Designing a minibinder against a Leptospiraceae winged helix-turn-helix regulator

The target is a winged helix-turn-helix transcriptional regulator from a Leptospiraceae bacterium, possibly just one domain of it. The site is almost entirely helical, with aromatic and aliphatic side chains set among charged ones.

Target sequence: MRPKRTDLSEGELDEVFHALADGTRRKMLQMMAAGPCRVGDFTEQFSITAPAISRHLRVLERSGLIRRTVTGRNHQISLRPNALLGIDQWLRQYSAFWEGNLDSLEKYVLKKKNTRK

Starting binder, 86 residues in three helices: NKDKKKWKKLKKAFLRNQKIYQRARQAYASAKSSGSSSSEVGSALAAFILALIDLLTAIYDIAKFVVDIIDGDDDDVEEVVKFFLR

Modelled complex:
């Protein structure tokens, strides 16, 4: 047995963050948390084309967040949570940073509204 | 004004989801360590994953707000999130 569940390399973390940056992909993962899905489930939910869904699925597969299982002509898409659990490690490390910096971020962002180069 | 109202809403959502995430993570850890049934562990894991995704969504929503205010583009959003996670 190989105990390397939630440890991600820097490159693997970058792939996971890239996959999670898109809101549609995050909602797709939420659907898969309830159980395996098919491409048709996503096309119905998001009212987008099958090629567009396939593009999202390729990004999610590359990041290690999902697994595709083929049974005959059926493609079952299921969640692989290990990469998300690797993100949990980083979120725990920086939770105090987020809490302590929200007010500072507000002041900075509102002062910088019209001055970005 | 409108930007200050939006920021307050995003901050509130982040703080709420952070609490939900912390509770879900603890519940999953407890189910694992207590030898709970595979069904109970699986349910706790699903709830933890959902809470983690909701927290990340709140973080990305804040990052989008920041990028929008500084007149950046969509690629900047991912970099802002990475900054906050590193």
């Amino acid at each position: 047995m190989r105990p390397k569940r939630t440890d991600l390399s820097e490159g693997e973390l970058d792939e996971v963050f890239h996959a999670l940056a898109d809101g549609t992909r995050r909602k797709m993962l939420q659907m898969m948390a309830a159980g395996p899905c098919r491409v048709g489930d996503f096309t119905e939910q998001f009212s987008i084309t099958a090629p567009a869904i396939s593009r999202h699925l390729r990004v999610l597969e590359r990041s290690g967040l999902i697994r595709r299982t083929v049974t005959g002509r059926n493609h079952q898409i299921s969640l692989r949570p290990n990469a998300l659990l690797g993100i949990d490690q980083w979120l725990r490390q920086y939770s105090a940073f987020w809490e302590g910096n929200l007010d500072s971020l507000e002041k900075y962002v509102l002062k910088k509204k019209n001055t970005r180069k | 004004n409108k930007d200050k109202k939006k920021w307050k809403k995003l901050k509130k959502a982040f703080l709420r989801n952070q609490k939900i995430y912390q509770r879900a993570r603890q519940a999953y850890a407890s189910a694992k360590s207590s030898g709970s049934s595979s069904s109970e562990v699986g349910s706790a894991l699903a709830a933890f994953i959902l809470a983690l995704i909701d927290l990340l969504t709140a973080i990305y929503d804040i990052a989008k707000f920041v990028v929008d205010i500084i007149d950046g583009d969509d690629d900047d959003v991912e970099e802002v999130v990475k900054f906050f996670l590193r």

Nothing here is measured in a binding experiment; both structures and outcomes are computed predictions. All swaps are in the binder, and each mutant is made from and compared with the parent, the best design so far.

The F84I swap in helix 3 is predicted to improve binding. The phenylalanine rests against target W98 and L105, whereas isoleucine meets L102 and L105 and forms a backbone hydrogen bond to N101. Binder Q18 and L55 now reach target W98 as binder I59 leaves it, which suggests that the smaller side chain lets this region repack. This mutant becomes the parent.

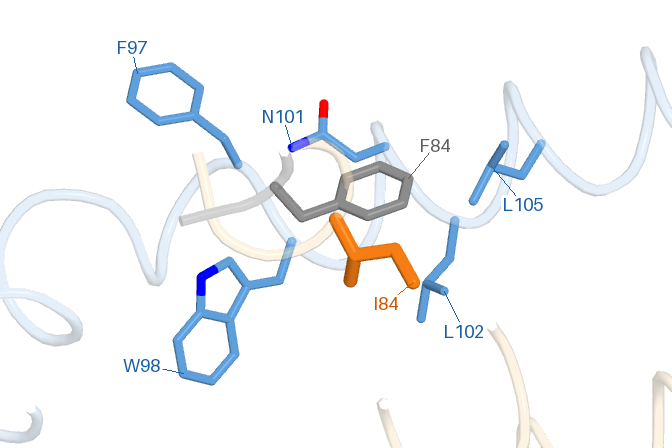
F84I, with the old side chain in gray, the new one in orange, and target F97, W98, N101, L102 and L105 in blue. The close-ups each come from a single predicted structure, whose polar contacts are dashed; the text counts only contacts that most of the models share.

With A29E, T57I and R86Q, predicted affinity is lower. E29 in helix 1 gains a salt bridge to target R92, but I57 in helix 2 cannot keep threonine's hydrogen bond to target R26, and the terminal Q86 only grazes target Y94, which arginine lay against. The cost cannot be assigned to any single swap.

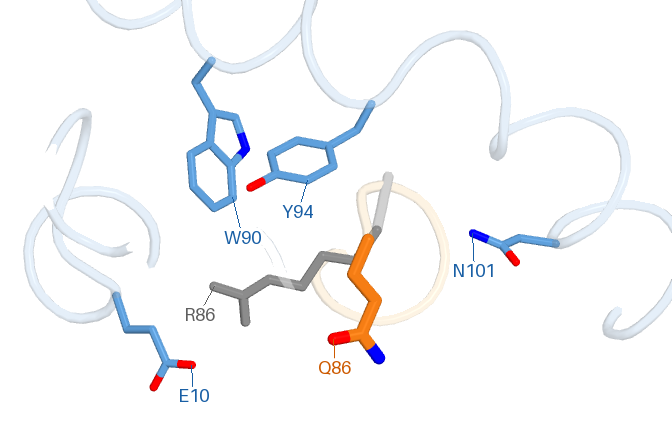
R86Q with target E10, W90, Y94 and N101.

K11R in helix 1 leaves predicted affinity about the same. Either side chain forms a salt bridge with target D103, so the charge seems to do the same job in both forms. The parent stays.

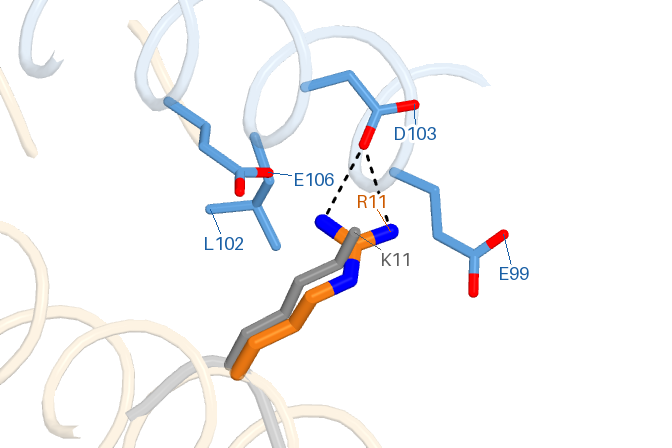
K11R with target E99, L102, D103 and E106.

Combining K11R, T57I and K82H is predicted to impair binding. R11 keeps the bridge to target D103, while I57 again gives up the hydrogen bond to target R26. In helix 3, H82 touches target E10 and L13 but offers D14 a hydrogen bond in place of a salt bridge. Since K11R alone is neutral, the other swaps are the likelier causes.

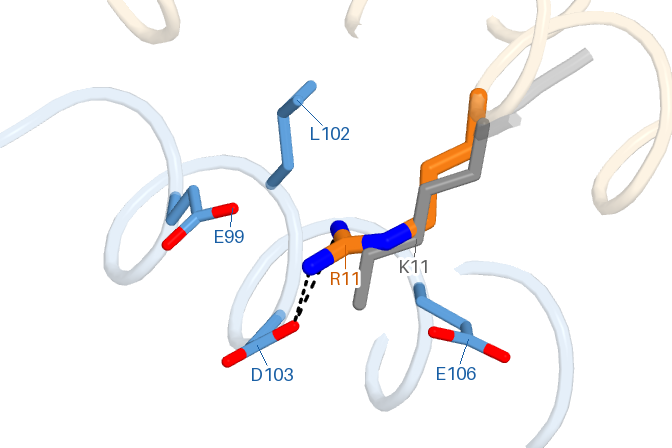
K11R in this mutant, near target E99, L102, D103 and E106.

The K11R and L15R mutant outperforms the parent in silico. L15 in helix 1 has no lasting target contact, but R15 forms a salt bridge with target E99. R11 now pairs with target E99 and E106 as well as D103, hydrogen bonds to the E99 backbone and lies against L102. Added positive charge plausibly suits this acidic stretch. Because K11R alone changes little, the gain appears to need L15R, alone or in partnership. Both swaps carry forward.

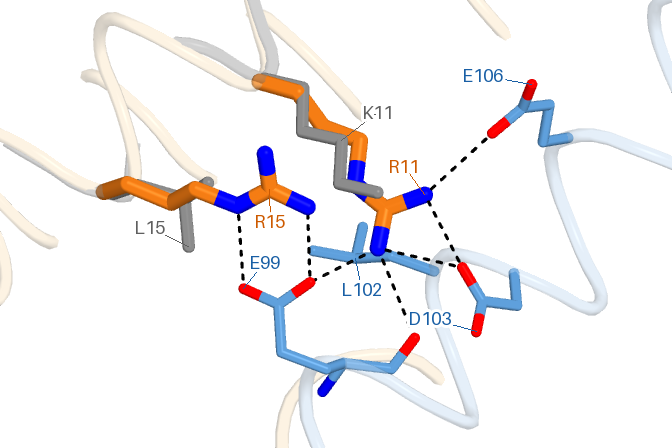
K11R and L15R with target E99, L102, D103 and E106.

Together, L55F, T57I and R86Q are predicted to diminish binding. F55 in helix 2 keeps leucine's contact with target W98 and adds L91, while position 86 remains only loosely engaged. I57 touches target R26 and Q30 without the hydrogen bond. Its recurrence in losing mutants suggests a preference for threonine, though T57I is not tested alone.

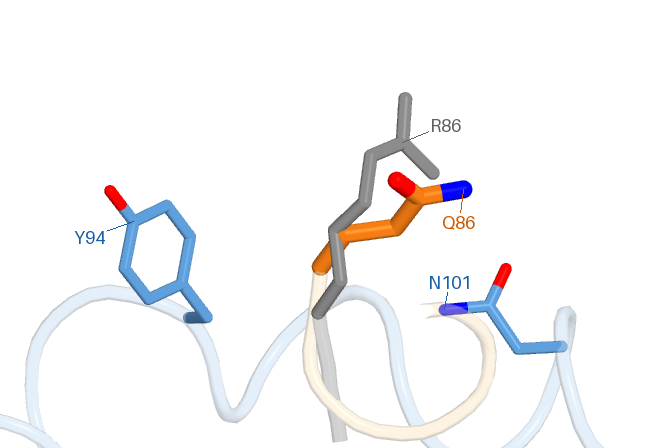
R86Q with target Y94 and N101.

Predicted affinity is far lower with K4R and L85K. R4 in helix 1 stays on target L110 and adds a salt bridge to E106. In helix 3, L85 nestles among target F17, W90, L91 and W98, with a backbone hydrogen bond to W98, and lysine retains only the W90 contact. Putting a charge into this hydrophobic cluster is the likelier source of the damage.

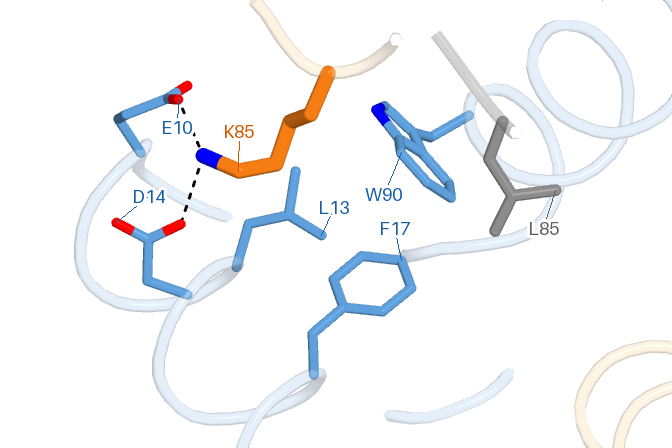
L85K, with the old binder laid onto the new pose, beside target E10, L13, D14, F17 and W90.

The helix 2 swaps L52P and L55E are predicted to destabilize the complex severely. In the parent, these leucines contact target L84 and W98, respectively. The mutant cannot be placed reliably on the target, so its contacts are unknown. Proline tends to break helices and glutamate is a poor match for a nonpolar surface, so either could be responsible.

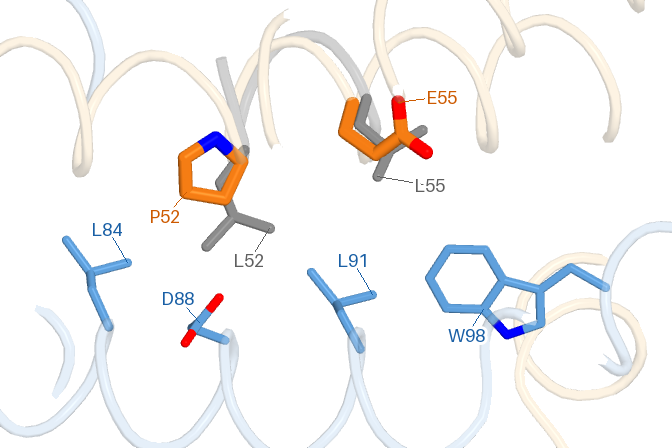
L52P and L55E with target L84, D88, L91 and W98.

V81R in helix 3 underperforms by a wide margin in silico. Valine sits against target F17, whereas arginine turns to a salt bridge with target D14. The binder shifts, and its R11 loses hold of target E99 while its Q18 leaves target W98. The long, charged side chain apparently cannot be accommodated without disturbing distant contacts.

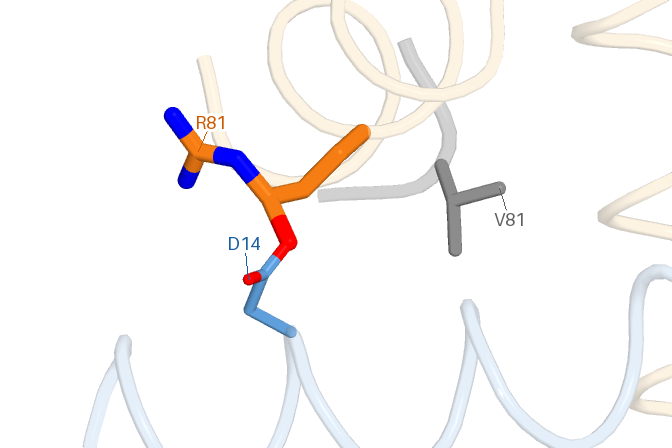
V81R and target D14, with the old binder laid onto the new pose.

Y60F, I62V and R86L together make little difference to predicted binding. In helix 2, F60 stays against target L20 and A21 but lacks the hydroxyl that bonds to the F17 backbone, and the shorter V62 hardly reaches target L102. L86 gains contact with target L13, W90 and Y94. Gains and losses may cancel, and none of these swaps is kept.

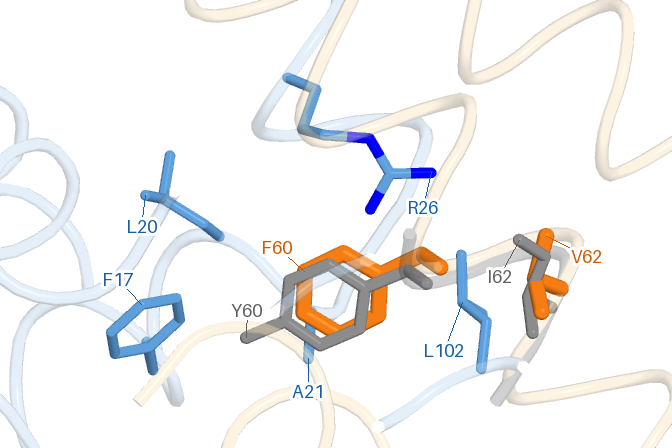
Y60F and I62V with target F17, L20, A21, R26 and L102.

The combination of W7Y, Y21W and R86Q is predicted to boost binding. In helix 1, W7 lies on target L102, L105 and E106 and hydrogen bonds to E106; Y7 still touches E106 but bonds to the L102 backbone. W21 preserves tyrosine's hydrogen bond to target D88 and spreads its larger ring over D88, L91, R92 and W98. Q86 remains peripheral. The extra packing at position 21 is a plausible explanation, but no mutant isolates it. All three swaps enter the parent.

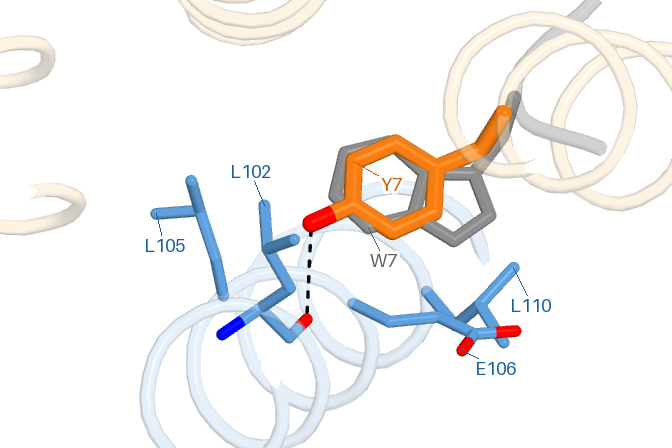
W7Y with target L102, L105, E106 and L110.

A mutant with I49F, D54N and K82H performs about like the parent in silico. In helix 2, F49 trades target A33 for P81 and L85, and N54 keeps aspartate's hydrogen bond to target Q30. H82 loses the salt bridge to target D14, and binder T57 loses its bond to target R26. New packing may offset these losses, but the parent is retained.

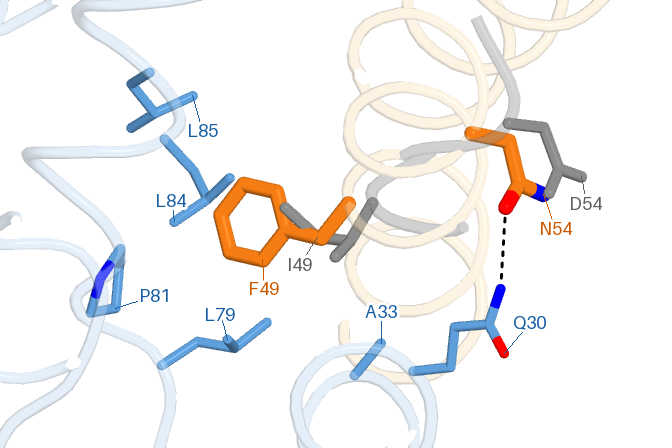
I49F and D54N with target Q30, A33, L79, P81, L84 and L85.

With L50A, D54N and E78L, predicted affinity is essentially unchanged. A50 in helix 2 gives up most of leucine's contact with target Q30 and A33, while N54 still bonds to Q30. L78 in helix 3 loses the hydrogen bond to target H18 but lies against F17 and H18. These positions seem tolerant, at least in combination, and the swaps are not kept.

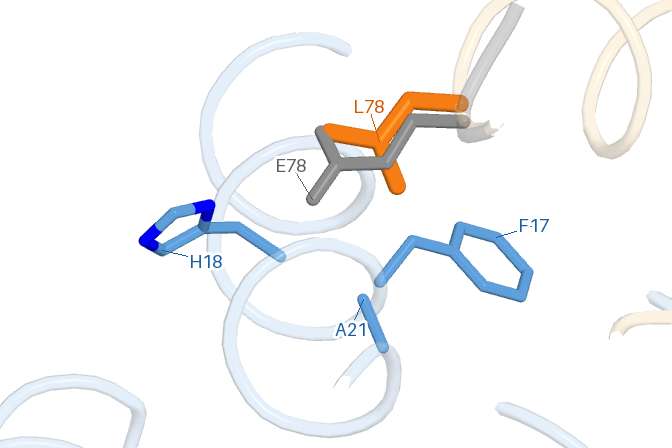
E78L with target F17, H18 and A21.

On its own, A29E has no clear effect on predicted binding and is left out. Neither side chain holds a consistent target contact here, and the salt bridge to target R92 seen in the earlier combination does not return.

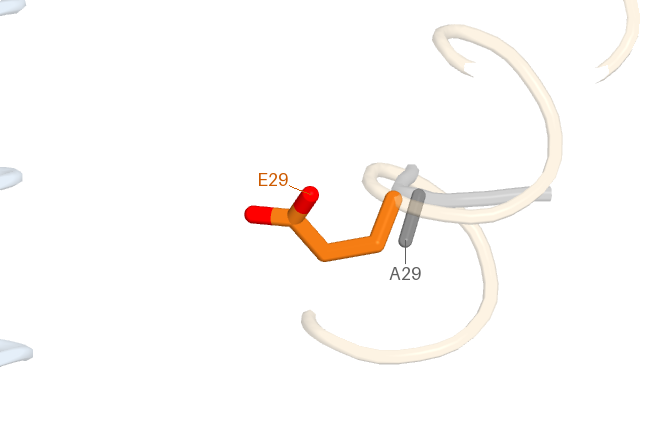
A29E, with no target residue close enough to be drawn.

K82H alone is predicted to impair binding. Histidine touches target E10 and hydrogen bonds to D14 but, being mostly uncharged, does not replace lysine's salt bridge. Binder I53 and D54 also lose contact with target Q30. This points to a preference for positive charge at position 82, which the accompanying I49F and D54N may have masked earlier.

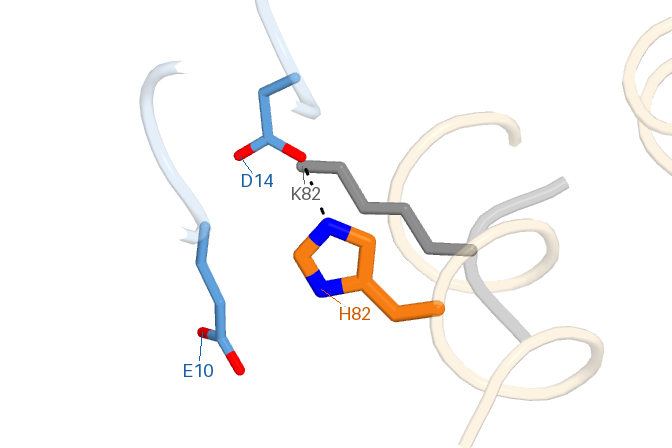
K82H with target E10 and D14.

The helix 1 swap Q18M is predicted neither to stabilize nor to destabilize the complex appreciably. Methionine lies against target W98 just as glutamine does, so a less polar side chain of similar length seems to add nothing. The parent keeps Q18.

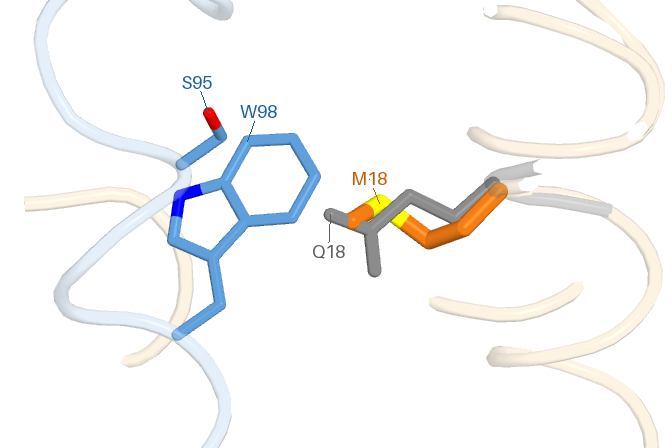
Q18M with target S95 and W98.

K4E with D54N roughly matches the parent in silico. E4 still touches target L110, although it brings a negative charge near target E106, and N54 again holds the bond to target Q30. Any repulsion near the start of helix 1 appears minor or is compensated.

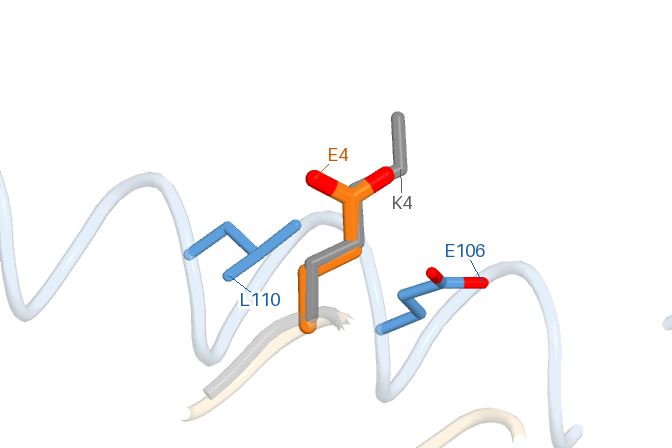
K4E with target E106 and L110.

For L85Y, predicted affinity is lower. Tyrosine maintains contact with target F17, W90 and L91 but loses both the packing and the backbone hydrogen bond that leucine makes with W98. Taken with the L85K mutant, this suggests a pocket better suited to leucine than to a bulkier or charged side chain.

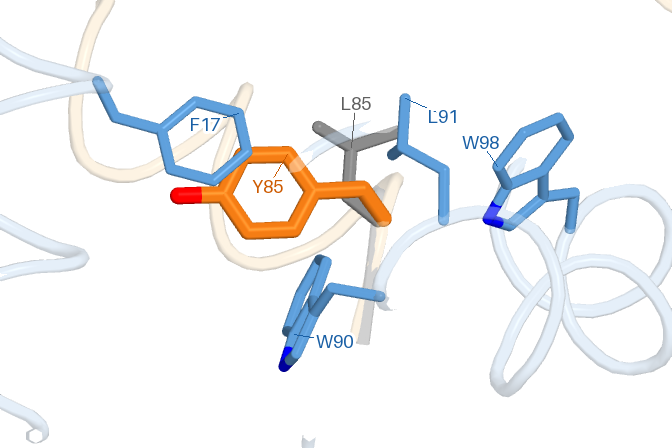
L85Y with target F17, W90, L91 and W98.

The best design overall carries W7Y, K11R, L15R, Y21W, F84I and R86Q. It far outperforms the starting binder in silico, and its interface is predicted with confidence.

Final sequence: NKDKKKYKKLRKAFRRNQKIWQRARQAYASAKSSGSSSSEVGSALAAFILALIDLLTAIYDIAKFVVDIIDGDDDDVEEVVKFILQ

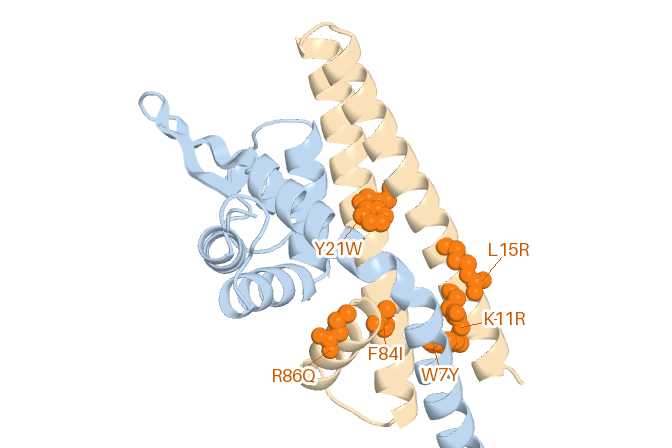
The final complex, with the target in pale blue, the binder in pale orange and side chains that differ from the start as orange spheres.

The predictions favor a binder that meets this target's hydrophobic surface with aliphatic side chains on helix 3: V81 against target F17, I84 against target L102 and L105, and L85 among target F17, W90, L91 and W98. Binder L52 and L55 extend that surface along helix 2. On helix 1, the favored combination has tryptophan at 21, beside target D88 and L91, and tyrosine at 7, bonded to the target L102 backbone.

Around this core, the predictions favor matched polar groups: arginines at 11 and 15 facing the acidic patch of target E99, D103 and E106, lysine at 82 for target D14, and probably threonine at 57 for target R26. Binder positions 18, 29 and 54 appear to tolerate the swaps tried. The things to avoid are charge at 81, a large polar ring at 85 and, judging from paired swaps, charge at 55 or 85 and proline within helix 2. In these models, a new salt bridge does not make up for disrupting the hydrophobic core.